A binder for this site on ThiS, a thiamine biosynthesis protein from Xanthomonadales, faced a mixed chemical problem. Nonpolar side chains on strands and loops lay beside charged residues and exposed backbone. Covering nonpolar surface releases water favorably, but burying a polar group is costly unless it finds a partner.

The target sequence: MKIEVSLFGAFRDFEPDALVALEIPAASRVSDLRRALSAHGSAHWVGFKQGLMERSAFASATCILRDHEPLPEGERIVVLPPVGGG

The starting binder, a nanobody: QVQLQESGGGLVQAGSSLRLACAATGSINDNTILGWYRQAPGKQRGMVAIIDYGGDTLYADSVKGRFTISRDNAKNTVYLQMNSLKPEDTATYYCHALQLGDEDSGEPFTLYWGQGTQVTVSS

Backbone model:
């Protein structure tokens, strides 16, 4: 499945459009997205630390998503980091 | 524990402005994202705007250019300035706080909600 992630807060400056597109297995969960985005960040983002991703939340347009939930179909997801560390 | 109290809702005509406020009390820290969701009867709840401690913002597409979120970190209060209101903005508006951090749970956050304030925009 193709998923677009909007980058917020500390993630915003890692990409010029504050947006990243990922290809992940169908029927993936939010935890699978967290791993895929963390792998992307480790490969491409200068200064990225796994602790930032581990302390971040994911949200859809309607709710804050829990790691065990399936990814919502056809929705843009935003990653929400803590401020001041990571 | 965090408690959220909304104010500023009301009945206005289309094209008018309103300013919502939400005072947050309790264990607020700099890892708390404040924001507004809304829900109209028969519709899904949707994000309106969020703002982090550093002032970074995100808006729903339907309100960009019309609504402005801000926060006063000294008062732990988040505001929503709503301009050019339309009948489709009619909803119950809920303040929310998303508290991120180094929790040991399986979830990296705690979520708090206000009781809601009604905004009604007549044509």

All structures and outcomes here were computed, not measured. Residues are numbered sequentially along each chain, without an antibody numbering scheme.

## Variant 1: I50K+D52I

I50K+D52I, in CDR2, ranked far lower than the starting design. The binder's Ile50 had rested against target Phe8 and Leu80, and its Asp52 against target Phe8 and Val83. The variant could not be placed reliably. Burying a lysine among nonpolar groups was a plausible cause, though neither swap was tested alone.

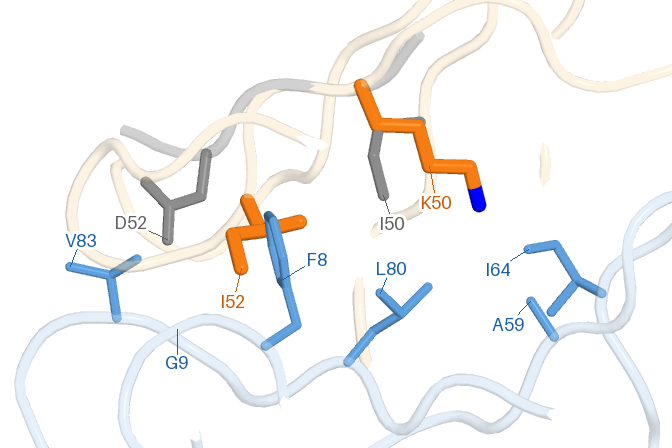
I50K+D52I laid onto the earlier pose, with old side chains gray, new ones orange, and target residues including Phe8, Leu80 and Val83 blue. These views use one predicted model apiece and draw its polar contacts as dashes; the discussion ignores those that don't recur across predictions.

## Variant 2: D52R+Y53H

With D52R+Y53H, also in CDR2, the nanobody was far less likely to bind, by the model. Its Tyr53 had only grazed target Val83, whereas Asp52 had met both Phe8 and Val83. No dependable pose emerged, perhaps because arginine was too long for the aspartate's space.

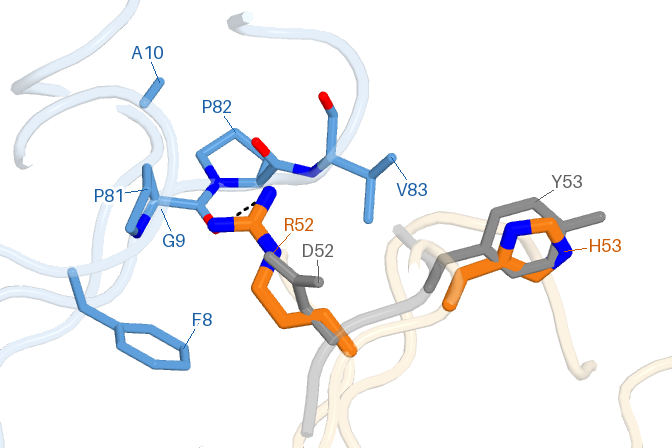
D52R+Y53H beside target Phe8, Pro82 and Val83.

## Variant 3: L98R+P108N

The CDR3 pair L98R+P108N was expected to be a much weaker binder. Binder Leu98 had covered target Ile64 and Leu80, while Pro108 had leaned on target Arg55. The new arrangement was uncertain. A charge on that greasy patch, or the loss of proline's stiffness, may have been responsible.

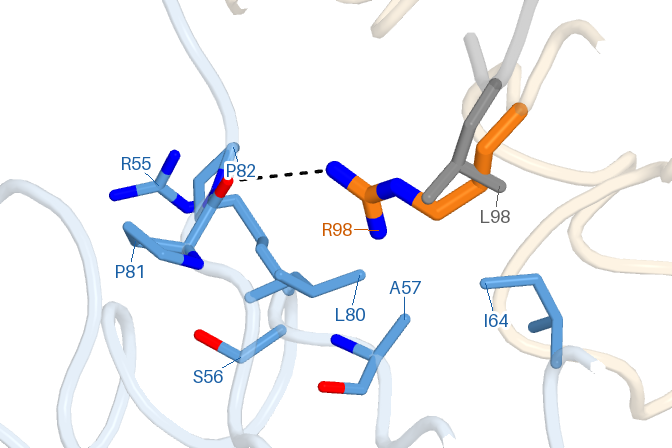
L98R near target Ala57, Ile64 and Leu80.

## Variant 4: F109Y

The modelled interface deteriorated with F109Y in CDR3. Like phenylalanine, tyrosine lay against target Ala57, Ile64 and Arg66, but it traded packing on Leu65 for a hydrogen bond to that residue's backbone. Elsewhere, binder Thr57 lost its backbone hydrogen bond to target Arg12, and binder Glu107 left Arg66. The new bond apparently did not repay these losses and the cost of stripping water from a hydroxyl.

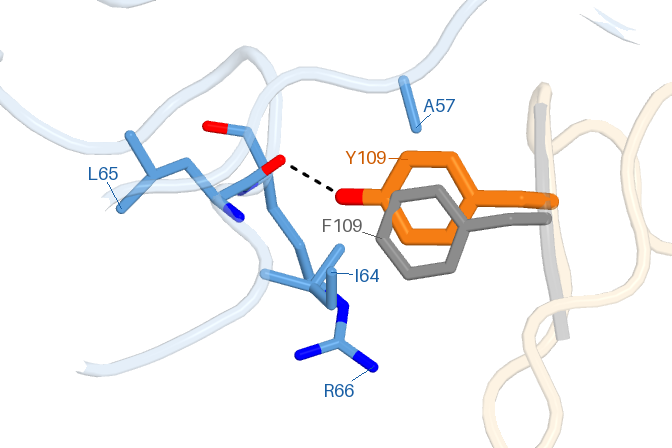
F109Y with target Ala57, Ile64, Leu65 and Arg66.

## Variant 5: N31D

N31D, in CDR1, ranked about level with the start. Asn31 had hydrogen-bonded to the backbone of target Val83. Aspartate instead bonded to the target's Gly84 backbone, touched Pro82 and formed a salt bridge with Arg55, while binder Thr57 lost its bond to target Arg12. Salt bridges compete with water, which may explain why nothing was gained. The swap was not kept.

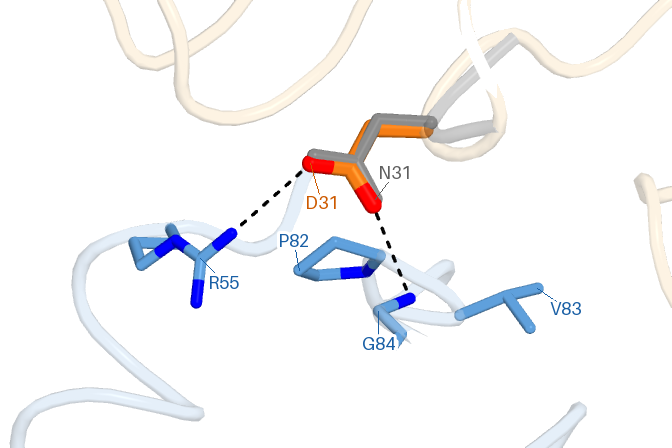
N31D with target Arg55, Pro82, Val83 and Gly84.

## Variant 6: L100R+P108V

L100R+P108V, in CDR3, ranked far lower. Binder Leu100 had sat on target Pro81 and Pro82, and binder Pro108 on target Arg55. No trustworthy complex was predicted. Proline rings offer a cation little compensation for lost water, so arginine was a reasonable suspect, although the valine could have contributed.

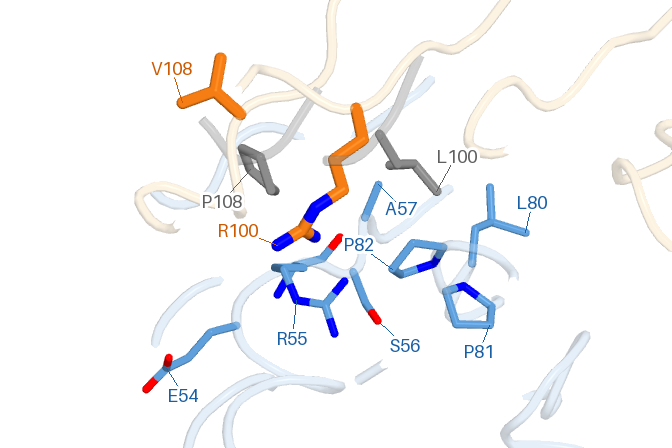
L100R+P108V overlaid on the earlier pose, near target Arg55, Pro81 and Pro82.

## Variant 7: L100D+G101E

By the model, L100D+G101E made binding much less likely. These CDR3 swaps replaced the leucine on target Pro81 and Pro82 and a glycine with no lasting contact, and the pose became unreliable. Both charges had now fared badly at binder position 100, albeit in double swaps, suggesting a need for nonpolar surface.

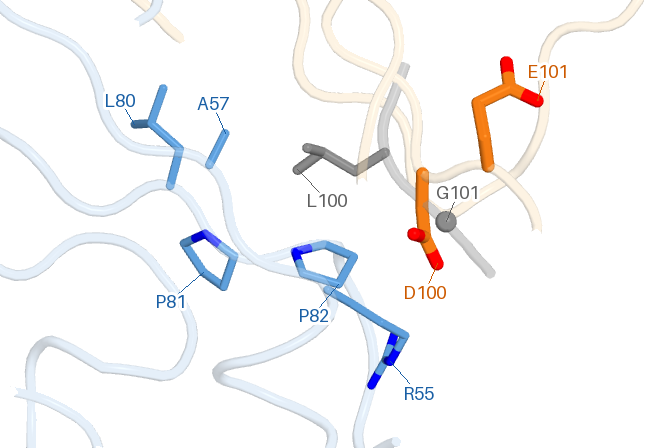
L100D+G101E near target Arg55, Pro81 and Pro82.

## Variant 8: G54L

The modelled interface improved with G54L in CDR2. Glycine had scarcely reached target Val83, whereas leucine packed against it. The added nonpolar burial presumably outweighed the loss of the bond between binder Thr57 and target Arg12. This became the best design so far and the basis for the next swaps.

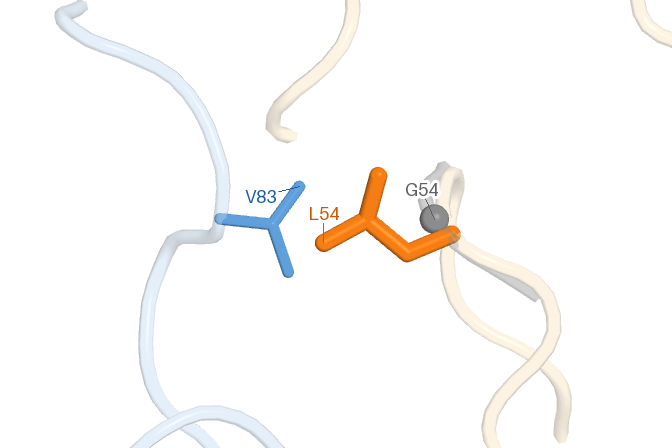
G54L beside target Val83.

## Variant 9: T57D+L98V

T57D+L98V was expected to be a weaker binder than the G54L design. In CDR2, Asp57 went beyond threonine's faint contact with target Phe8 and restored the backbone bond to Arg12. In CDR3, the shorter Val98 kept target Ile64 but lost Leu80, as did binder Ile50. Uncovering Leu80 probably cost more than the bond returned.

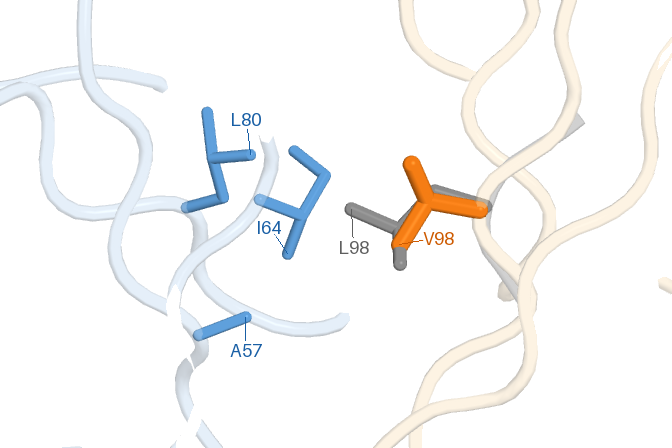
L98V with target Ala57, Ile64 and Leu80.

## Variant 10: F109L+L111M

F109L+L111M, in CDR3, made the modelled interface deteriorate sharply. Phe109 had spanned target Ala57, Ile64 and Arg66, but leucine reached only Ala57. Met111 preserved its predecessor's contact with target Ile64, while binder Leu98 lost target Leu80. Removing the broad aromatic ring seemed the likelier cause.

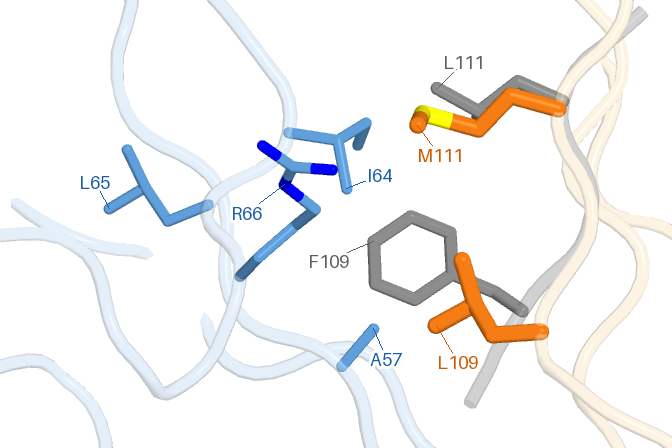
F109L+L111M with target Ala57, Ile64 and Arg66.

## Variant 11: D52N+L100F

D52N+L100F was expected to be a stronger binder. In CDR2, Asn52 kept the contacts with target Phe8 and Val83 without carrying a charge. In CDR3, Phe100 retained target Pro81 and Pro82 and added Ser56 and Ala57. Binder Asn31 gained packing on target Val83, and binder Ile33 on Phe8 and Leu80, although Leu98 lost target Ile64. Either easier burial or wider coverage could have helped, and both swaps were carried forward with G54L.

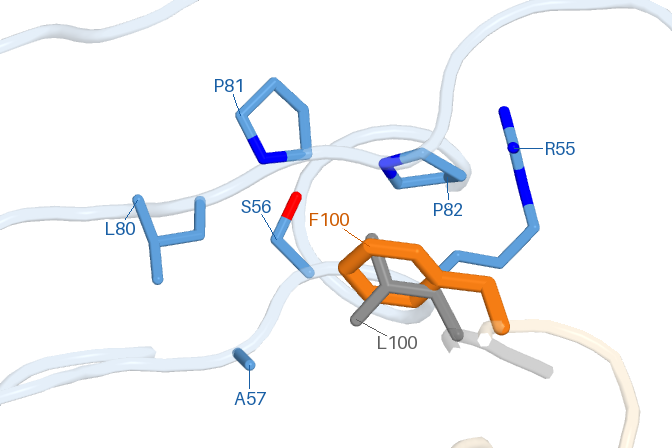
L100F among target Ser56, Ala57, Pro81 and Pro82.

## Variant 12: D30R+L58N

D30R+L58N left the ranking essentially unchanged and was not adopted. CDR1 position 30 remained marginal, brushing target Val83 and now Gly84. In CDR2, Asn58 kept target Phe8 but lost Val78. Binder Asn31 and Ile33 also shed some packing, while Phe109 gained a backbone hydrogen bond to target Arg66, possibly balancing the losses.

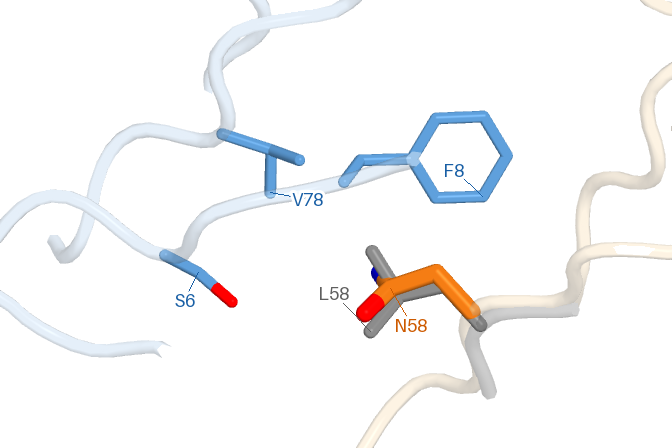
L58N with target Ser6, Phe8 and Val78.

## Variant 13: N31D

Tried on the newer background, N31D was about as likely to bind as the best design so far, by the model. The CDR1 aspartate kept target Pro82 and the bond to Val83's backbone, exchanging packing on Val83 for a bond to Gly84's backbone. Binder Leu98 gained target Ala57, and binder Ile33 lost target Leu80. This looked like another even trade, and asparagine stayed.

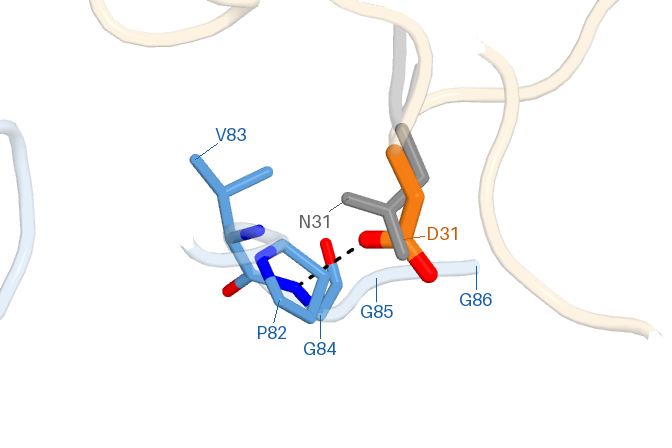
N31D beside target Pro82, Val83 and Gly84.

## Variant 14: F100K+P108A

F100K+P108A, in CDR3, ranked far lower. Phe100 had covered target Ser56, Ala57, Pro81 and Pro82, whereas Pro108 had only skimmed target Glu54 and Arg55. The model found no convincing placement. This again pointed to charge at binder position 100, though a loosened loop could not be excluded.

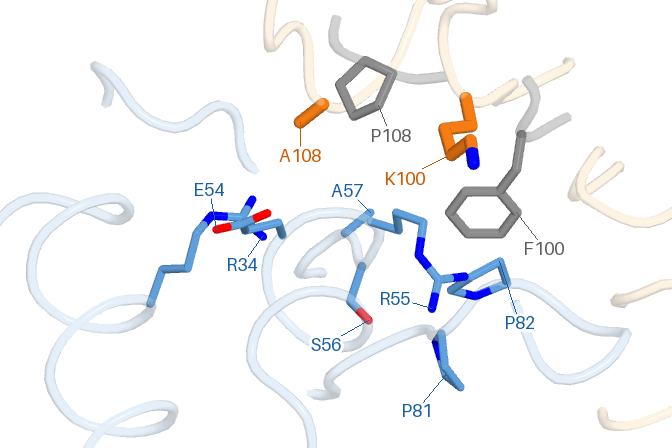
F100K+P108A near target Arg55, Ala57, Pro81 and Pro82.

## Variant 15: Y53I

The modelled interface held steady with Y53I in CDR2. Isoleucine settled against target Val83, which tyrosine had hardly touched, but binder Asn31 lost its packing there. One contact may simply have replaced another, and the swap was left behind.

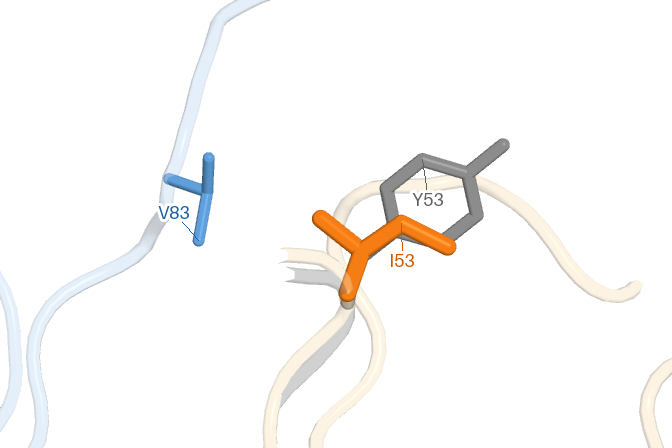
Y53I beside target Val83.

## Variant 16: D30R+P108L

D30R+P108L ranked higher, and both swaps entered the best design so far. In CDR1, Arg30 only brushed target Val83, as aspartate had. In CDR3, Leu108 turned proline's glancing contact with target Arg55 into packing, plausibly using arginine's hydrocarbon stem. Binder Leu98 regained target Ile64, while Asn31 lost target Pro82 and Ile33 lost target Phe8 and Leu80. The contacts suggested leucine mattered more, but it was never tested alone.

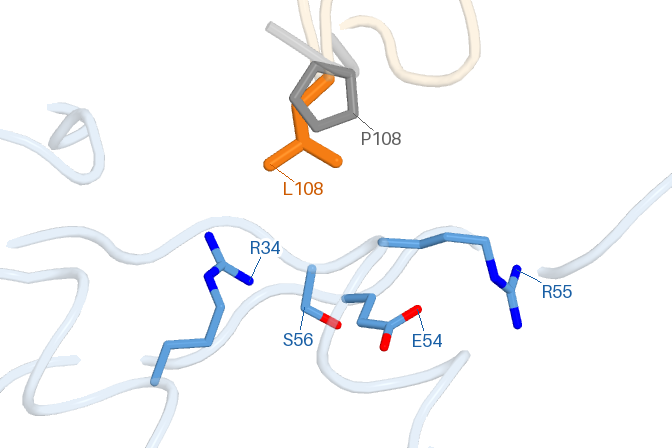
P108L near target Glu54, Arg55 and Ser56.

## Variant 17: D56S+L58M

The CDR2 pair D56S+L58M was expected to be a far weaker binder. Both original residues had lain against target Phe8, and Leu58 also against Val78. Disturbing the cover over Phe8 may have mattered, but without a reliable pose the contacts could not explain so large a drop.

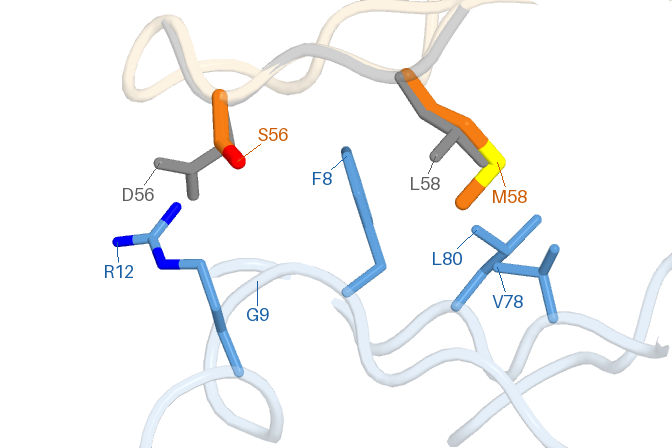
D56S+L58M superimposed on the earlier pose, near target Phe8, Arg12 and Val78.

## Variant 18: L58D+L111I

L58D+L111I was less likely to bind, by the model. In CDR2, Asp58 kept target Phe8 but lost Val78, while in CDR3 Ile111 still met target Ile64. Binder Asp56 gained target Gly9, and binder Lys64 came near the like-charged target Arg76. Since asparagine at position 58 had lost Val78 without a net penalty, unfavorable charge seemed a better explanation than lost packing alone.

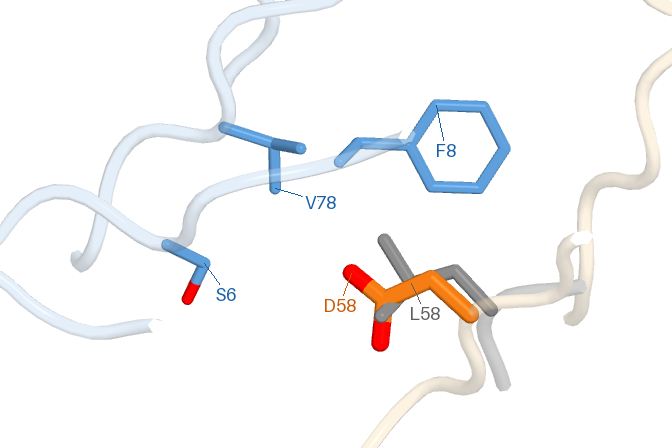
L58D with target Ser6, Phe8 and Val78.

## The resulting design

The best design overall was variant 16, which carried D30R+D52N+G54L+L100F+P108L. It ranked far higher than the start, and its interface was predicted with confidence.

Its sequence: QVQLQESGGGLVQAGSSLRLACAATGSINRNTILGWYRQAPGKQRGMVAIINYLGDTLYADSVKGRFTISRDNAKNTVYLQMNSLKPEDTATYYCHALQFGDEDSGELFTLYWGQGTQVTVSS

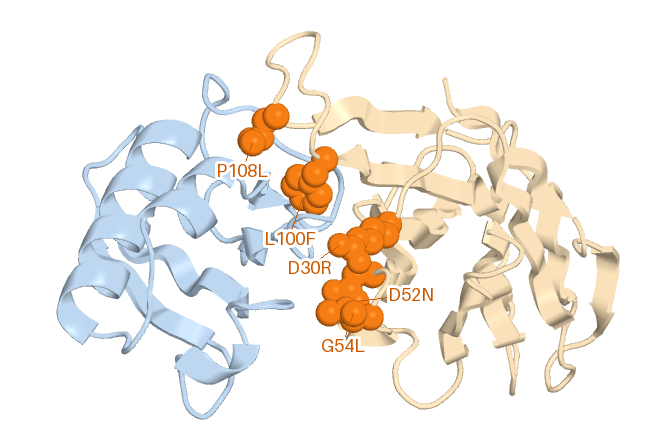
The final complex, with the target pale blue, the binder pale orange and side chains that differ from the start as orange spheres.

The predictions favored broad nonpolar coverage of this target. In CDR3, that meant Leu98 over target Ile64 and Leu80, Phe100 across target Ala57, Leu80, Pro81 and Pro82, and Phe109 against target Ala57, Ile64 and Arg66. Binder Leu108 and Leu111 extended the cover to target Arg55 and Ile64, respectively. In CDR2, Ile50, Asn52, Asp56 and Leu58 surrounded target Phe8, while Leu54, the only gain isolated by a single swap, covered target Val83. Binder Asn31 and framework Met47 added hydrogen bonds to the target's backbone.

Binder positions 30, 31 and 53 appeared tolerant, and extra polar bonds brought no evident benefit. The predictions argued against tyrosine at 109 and, on evidence from paired swaps, against charges at 50, 58, 98 and 100, bulky replacements at 52, and smaller side chains at 98 or 109.